# A nanobody against a Methanocella FAS1 domain

The target was a FAS1 domain-containing protein from the archaeon Methanocella, possibly just one domain of the full protein.

Target sequence: MGDVLRPLNEMTASEVLGEEGMFTNFIRALELSGVGDMLEKKGPYTIFAPTDEVFNEYTMGGLAGSAKLEDLLWHFIVPGKYTYEDLHRLHLLKTVGGYLLRIEAHDGIRVNGADIAKPDIPYNKGVIHEITKAEGP

Starting nanobody (VHH): QVQLVESGGGLVQAGGSLRLSCAASGSTSSILAMGWYRQAPGKQRELVAAIFSNGDINYADSVKGRFTLSRDNAKNTVYLQMNSLKPEDTAVYYCNVLGFEDYWGQGTQVTVSS

Co-folded model of the target and the binder:
């Protein structure tokens, strides 16, 4: 018998993601930047949580080198609660950081070329969609 | 706050090797990533290689297989071993630390002659 865990909708985003071990750089960045604390003050949010591979590539490829860490993180966070079902009806979402996420909903959903691997994970201020590096075209 | 000390640049013939060093001091527990960027005259600065706090290492495609980034955690120092150098590797190489704020070294010149 394992320990009884808190309901996900009572946990912070960092707590929910920390149970999986694949989001170590994103969680660390939320802590260092203070964005994790800011997420708890307002809501609801939709968080497109990148695996370490996606996060590392993002920081190397686009905005790395001159952007504040906080600004980078707001590119993964959308105001409002958008379920996986909601995303099928959308083409674009605007992040808190002002960045546009392109939504490609065919067989699965891609967000700016990253696959949603595990959708609709609740947290205390909204919903998390885990995104991974896309396989193939 | 973080202070960076860079070393190891110089002039080398094509096919040669250099090793760059960047030592970080100060508030080093706040570091998310350390790495190297480079800027050639008339070009934009580009990422060369970076190592993240969890140990992941990423390289630019142009240097994969020729450059190796490593880290000595006890010294908060990263090393860039540059092998099989080409004239197009000529640039000022900057150490960068990503954390709460960005920190940059002064840069060290690497010149590869044919």
């Amino acid at each position: 018998m394992g320990d009884v865990l808190r309901p996900l909708n009572e946990m912070t985003a960092s707590e929910v993601l920390g149970e999986e071990g694949m989001f170590t750089n994103f969680i660390r960045a939320l802590e260092l930047s203070g964005v994790g604390d800011m997420l708890e003050k307002k809501g609801p949010y939709t968080i497109f949580a990148p695996t370490d591979e996606v996060f590392n590539e993002y920081t190397m490829g686009g905005l790395a080198g001159s952007a504040k860490l906080e600004d980078l993180l707001w590119h993964f966070i959308v105001p409002g609660k958008y379920t996986y079902e909601d995303l099928h009806r959308l083409h674009l979402l605007k992040t808190v950081g002002g960045y546009l996420l392109r939504i490609e909903a065919h067989d699965g959903i891609r967000v700016n070329g990253a696959d949603i691997a595990k959708p609709d994970i609740p947290y205390n201020k909204g919903v998390i969609h885990e995104i991974t590096k896309a396989e193939g075209p | 706050q973080v202070q960076l000390v860079e070393s190891g640049g110089g002039l080398v013939q094509a096919g040669g090797s250099l090793r760059l060093s960047c030592a970080a001091s100060g508030s080093t527990s706040s570091i998310l990533a350390m790495g190297w960027y480079r800027q050639a005259p008339g070009k934009q600065r580009e990422l060369v290689a970076a190592i993240f706090s969890n140990g992941d290492i990423n390289y630019a495609d142009s240097v994969k297989g020729r450059f190796t980034l490593s880290r000595d955690n006890a010294k908060n120092t990263v090393y860039l071993q540059m092998n099989s150098l080409k004239p197009e590797d000529t640039a000022v190489y900057y150490c960068n630390v990503l954390g709460f704020e960005d920190y940059w070294g002064q840069g060290t010149q690497v010149t590869v002659s044919s």

The site comprised helical target residues from Thr24 to Ser33 and from Asp52 to Met60, a loop from Ala64 to Lys68, and the nearby Leu69 and Leu72. Numbering is sequential along each chain and follows no antibody scheme. All structures and changes in binding described here were computed, not measured. Each design was built on, and compared with, the best one so far, called the reference.

## CDR1 and CDR2 against the helices

The mutation S29G, in CDR1, was predicted to be tolerated. The binder's Ser29 hydrogen-bonded to target Arg28 through its backbone, and glycine kept that bond, which needs no side chain.

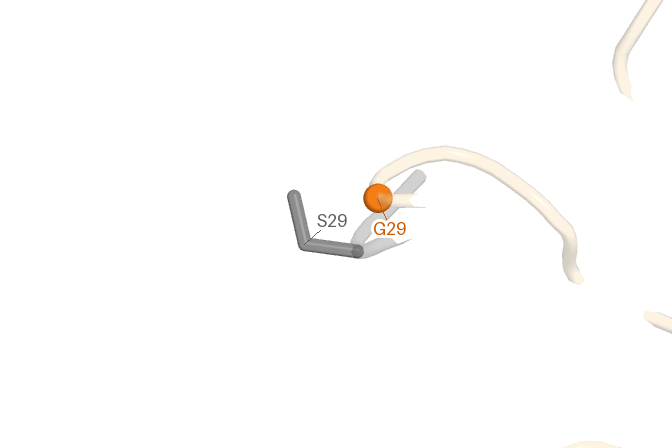
S29G is shown with no target residue near enough to draw; in the close-ups, old side chains are gray, new ones orange and target residues blue. Dashes in these pictures mark polar contacts in a single prediction; the description keeps to bonds found in a majority of the models.

In CDR2, F52S was predicted to be severely damaging. The binder's Phe52 had rested against target Asn25 and Asn56, whereas the serine design could not be placed reliably. A small hydroxyl side chain probably could not replace the broad surface of the ring.

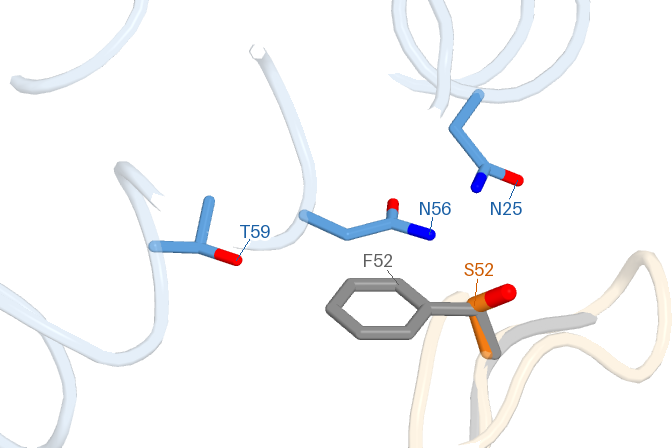
F52S is overlaid on the reference pose beside target Asn25, Asn56 and Thr59.

Severe damage was also predicted for L32E, in CDR1. The binder's Leu32 had nestled against target Arg28, Phe55 and Leu69, and with glutamate the binding mode became uncertain. Despite the nearby arginine, this largely nonpolar patch seemed a costly place to bury a carboxylate.

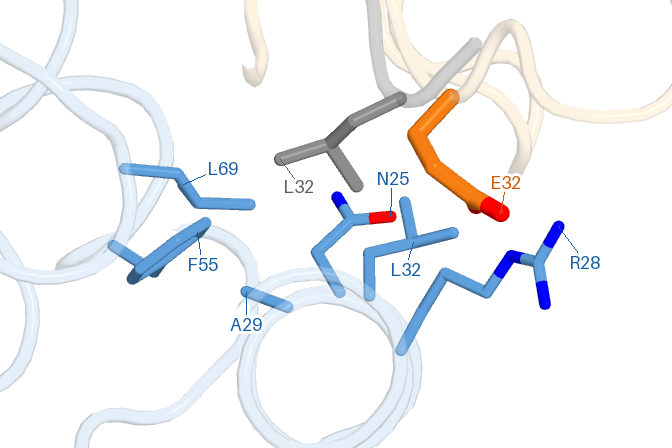
L32E is overlaid on the reference pose among target Asn25, Arg28, Ala29, Leu32, Phe55 and Leu69.

L32A was predicted to be tolerated. Alanine only grazed target Arg28, and the nanobody shifted, losing the hydrogen bonds from its Ser29 to Arg28 and from its Asn54 to Thr24. In exchange, binder Arg45 formed a backbone hydrogen bond with target Ser66, while binder Leu47 and Phe52 reached target Leu63 and Phe55, respectively. These gains may have offset the losses, but the reference was retained.

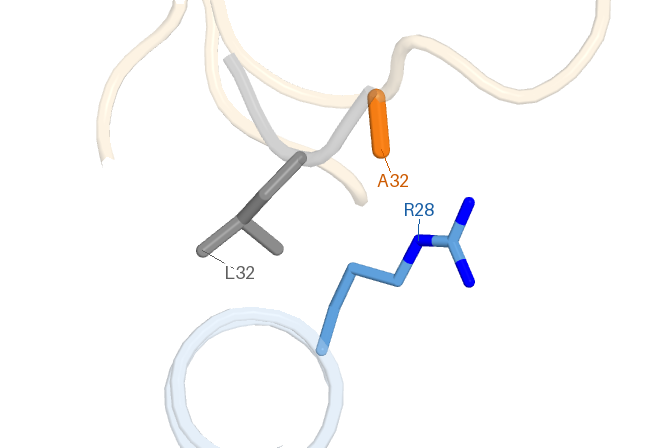
L32A is shown near target Arg28, with the old binder overlaid on the new pose.

The prediction for F52M was plainly damaging, though less so than for serine. Phenylalanine's contacts with target Asn25 and Asn56 again gave way to an unreliable pose. Methionine is hydrophobic but flexible, so the two mutations together suggested that both bulk and a flat, rigid shape mattered.

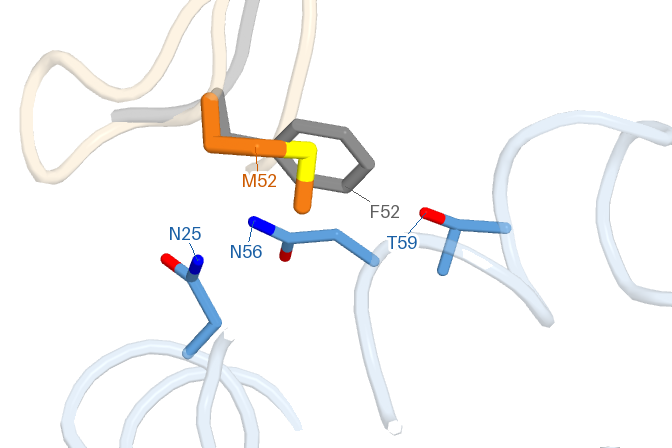
F52M is shown beside target Asn25, Asn56 and Thr59.

Next door, S53G was predicted to be tolerated. The binder's serine had only brushed target Asn25 and Arg28, and glycine made no lasting contact, so there was apparently little to lose.

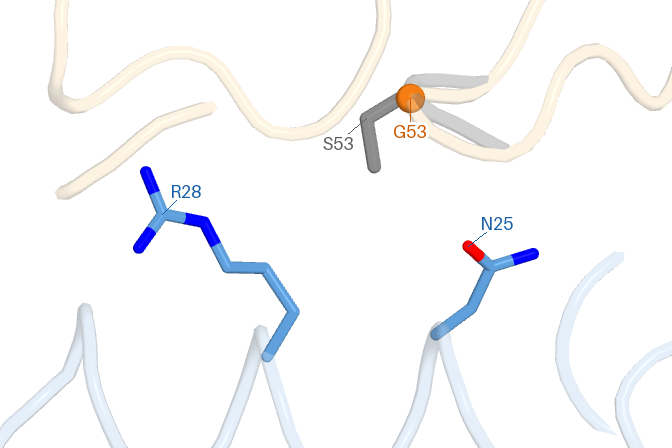
S53G is shown near target Asn25 and Arg28.

L32K was predicted to be severely damaging. Leucine's fit against target Arg28, Phe55 and Leu69 was replaced by no dependable arrangement. Since both charges had now fared badly, burying a polar group seemed a likelier problem than the sign of the charge.

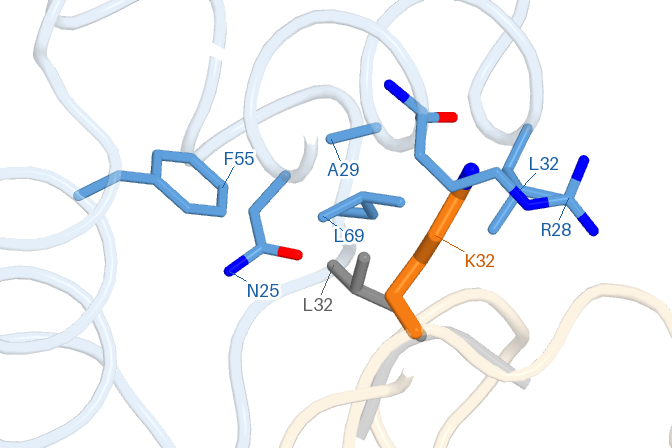
L32K is overlaid on the reference pose among target Asn25, Arg28, Ala29, Leu32, Phe55 and Leu69.

I31V, in CDR1, was predicted to be advantageous and became the reference. Isoleucine had lightly touched target Leu32, and valine skimmed both that residue and Arg28. Elsewhere, binder Leu32 gained contact with target Ala29, and binder Asp56 and Asn58 formed hydrogen bonds to target Asn25 and Asn56, respectively. The smaller side chain may have helped indirectly, by letting the loops settle.

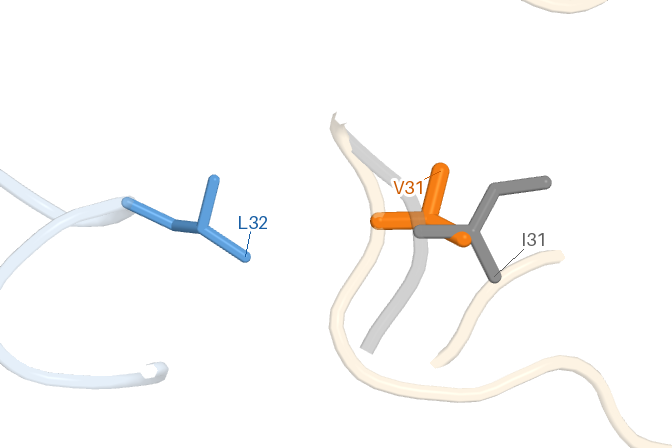
I31V is shown beside target Leu32.

On this background, L32S was predicted to be severely damaging. The binder's leucine now lay against target Asn25, Arg28, Ala29, Phe55 and Leu69, while serine yielded no trustworthy pose. Because the similarly small alanine had been tolerated, albeit before I31V, polarity explained the result better than size.

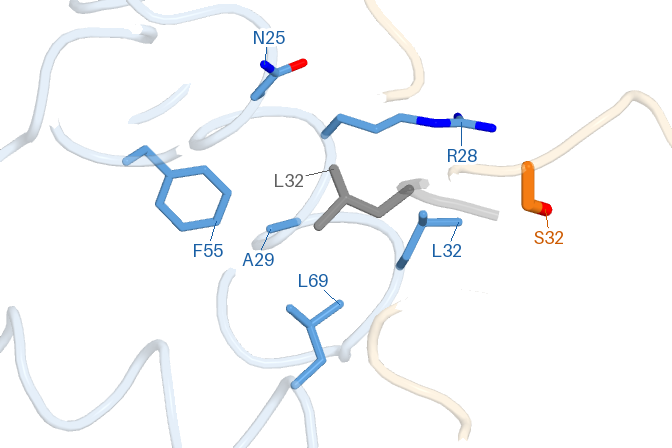
L32S is overlaid on the reference pose among target Asn25, Arg28, Ala29, Leu32, Phe55 and Leu69.

## CDR3 and the region around target Leu69

F100K was predicted to be advantageous and was carried forward with I31V. Phenylalanine had leaned on target Leu69, whereas lysine made only glancing contact with target Leu32, Ser33 and Leu69. Binder Leu98 now packed against Leu69, binder Asn54 packed against target Asn25, and binder Tyr37 hydrogen-bonded to the backbone of target Met60. The recently gained contacts of binder Leu32 with Ala29 and of binder Asn58 with Asn56 disappeared. No salt bridge appeared, so the benefit may have come from this rearrangement.

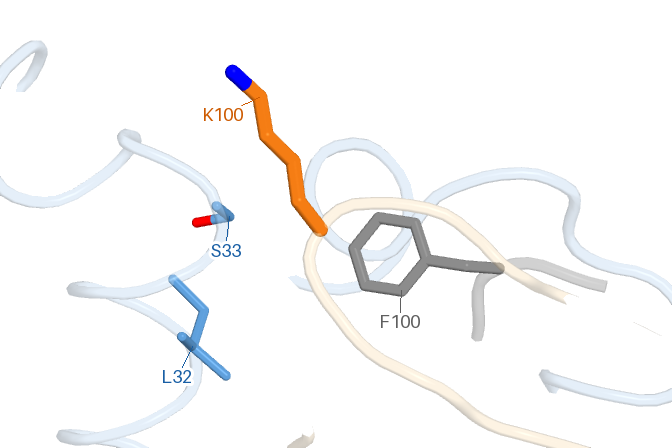
F100K is shown near target Leu32 and Ser33, with the old binder overlaid on the new pose.

An advantageous change was likewise predicted for D102S, which joined the reference. Aspartate had sat loosely beside target Leu63, Ser66 and Ala67, and serine stayed lightly against Ser66 and Ala67. Binder Lys100 gained a backbone-to-backbone hydrogen bond with target Leu69, while binder Leu98 lost its contact there. Removing a charge from beside these uncharged residues plausibly let the main chains approach each other.

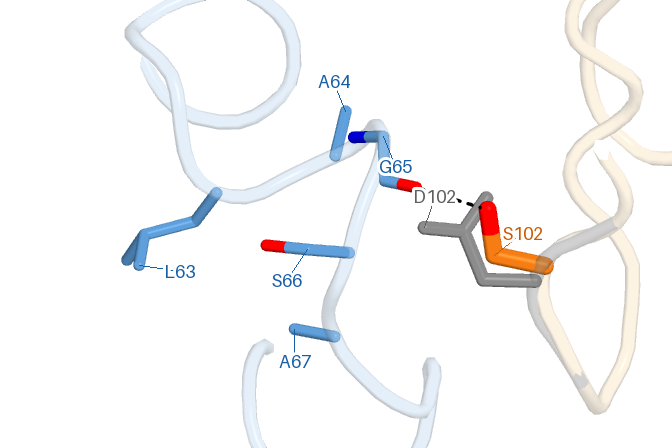
D102S is shown beside target Leu63, Ala64, Gly65, Ser66 and Ala67.

## CDR1 beside target Arg28

S30D was predicted to be tolerated and was not kept. Serine had grazed target Arg28 and Leu32. Aspartate lay more closely against that leucine but formed no salt bridge with the arginine, so its charge apparently went unused.

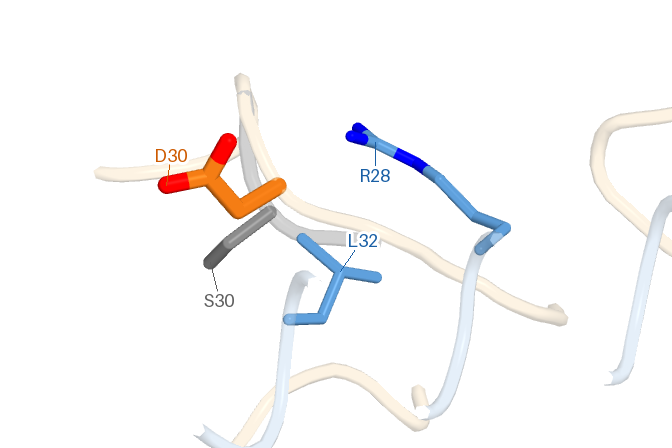
S30D is shown near target Arg28 and Leu32.

Repeated on the current reference, L32E was again predicted to be severely damaging. Glutamate rested against target Ala29, giving up leucine's contacts with Arg28, Phe55 and Leu69. Binder Leu98 regained contact with Leu69, but the intervening mutations had evidently not made the patch hospitable to charge.

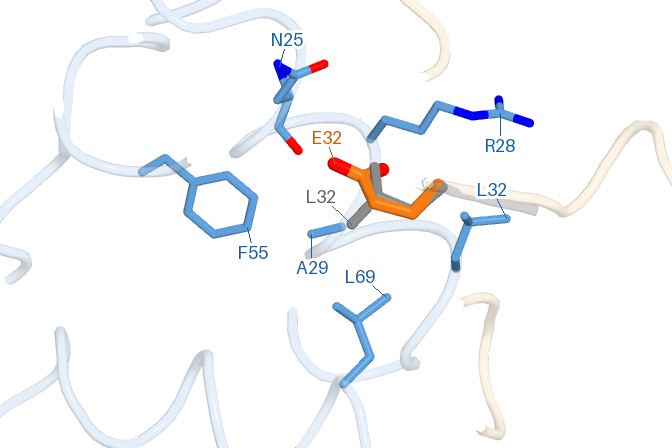
L32E is shown among target Asn25, Arg28, Ala29, Leu32, Phe55 and Leu69.

## CDR2 along the polar patch and target Met60

N54M was predicted to be plainly damaging. The binder's asparagine had hydrogen-bonded to target Thr24, Asn25 and Asp52, whereas methionine merely lay against Thr24. The bond from binder Ser29 to target Arg28 also vanished. There were compensations: binder Tyr37 reached target Ala64, binder Asn58 bonded to target Asn56, and binder Asp56 no longer sat close to the like-charged target Asp52. These apparently did not make up for the lost hydrogen bonds.

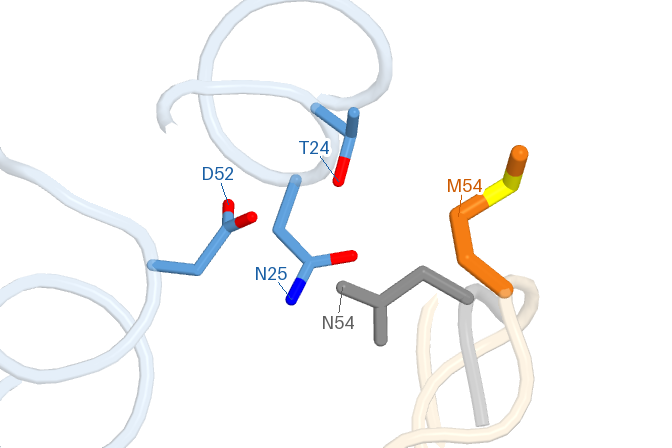
N54M is shown beside target Thr24, Asn25 and Asp52.

For N58W, the predicted effect was severely damaging. The binder's asparagine had fitted against target Met60, but tryptophan scarcely reached it despite being larger. The bulky ring may not have fitted, although the contacts alone did not explain so large a loss.

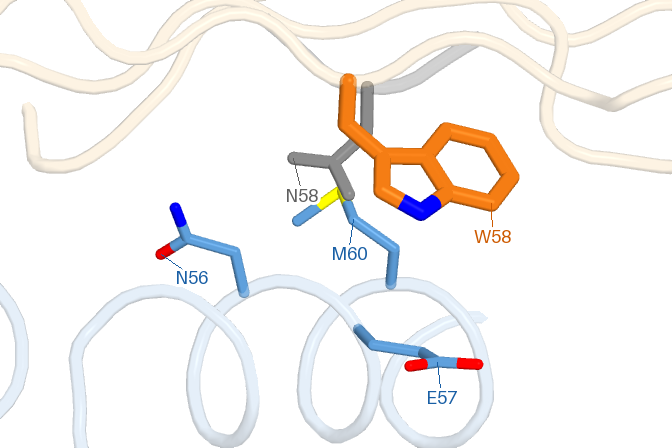
N58W is shown near target Asn56, Glu57 and Met60.

N54H was predicted to be plainly damaging. Histidine pressed against target Thr24 and Asn25 but reproduced none of asparagine's hydrogen bonds. Together with the methionine result, this suggested that the position needed the reach and geometry of a small amide, and that polarity alone was insufficient.

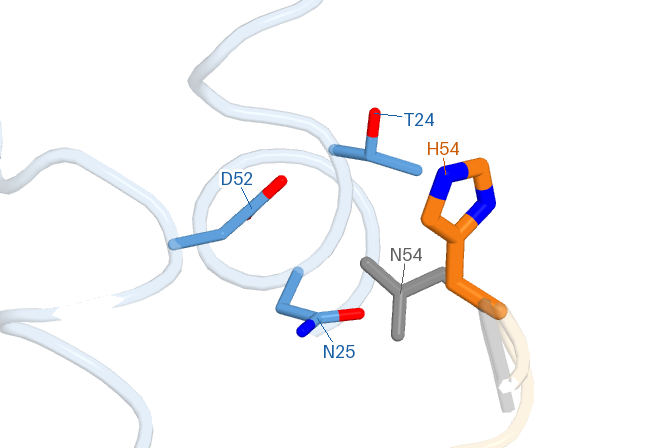
N54H is shown beside target Thr24, Asn25 and Asp52.

## The interface as a whole

The best design was I31V+F100K+D102S. It had a confidently modelled interface and was predicted to be far better than the starting nanobody.

Final sequence: QVQLVESGGGLVQAGGSLRLSCAASGSTSSVLAMGWYRQAPGKQRELVAAIFSNGDINYADSVKGRFTLSRDNAKNTVYLQMNSLKPEDTAVYYCNVLGKESYWGQGTQVTVSS

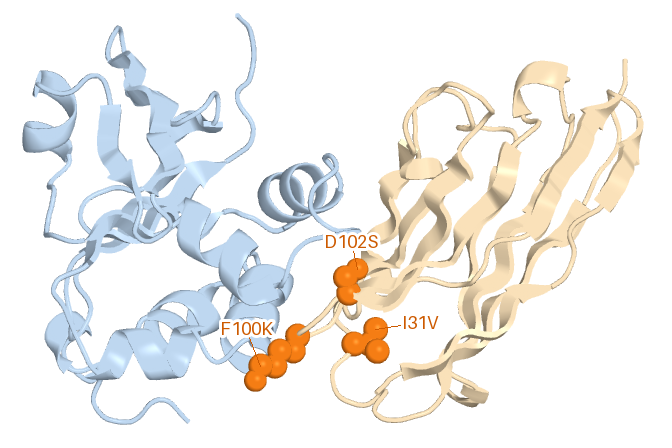
The final complex is shown with the target in pale blue, the binder in pale orange and the mutated side chains as orange spheres.

The predictions favored an interface carried by binder positions 32, 52 and 54. Position 32 needed a nonpolar side chain against target Arg28, Phe55 and Leu69: leucine served well, and alanine was accepted with a shifted pose. Position 52 favored phenylalanine, which in the final model spanned target Asn25, Asn56, Thr59 and Met60. Position 54 favored asparagine, hydrogen-bonded to target Thr24, Asn25 and Asp52.

Around this core, the predictions preferred valine at binder position 31, lysine at 100, serine at 102 and asparagine at 58, while positions 29, 30 and 53 accepted the mutations tried. They argued against charged or polar groups at 32, serine or methionine at 52, longer replacements for the amide at 54, and a bulky ring at 58.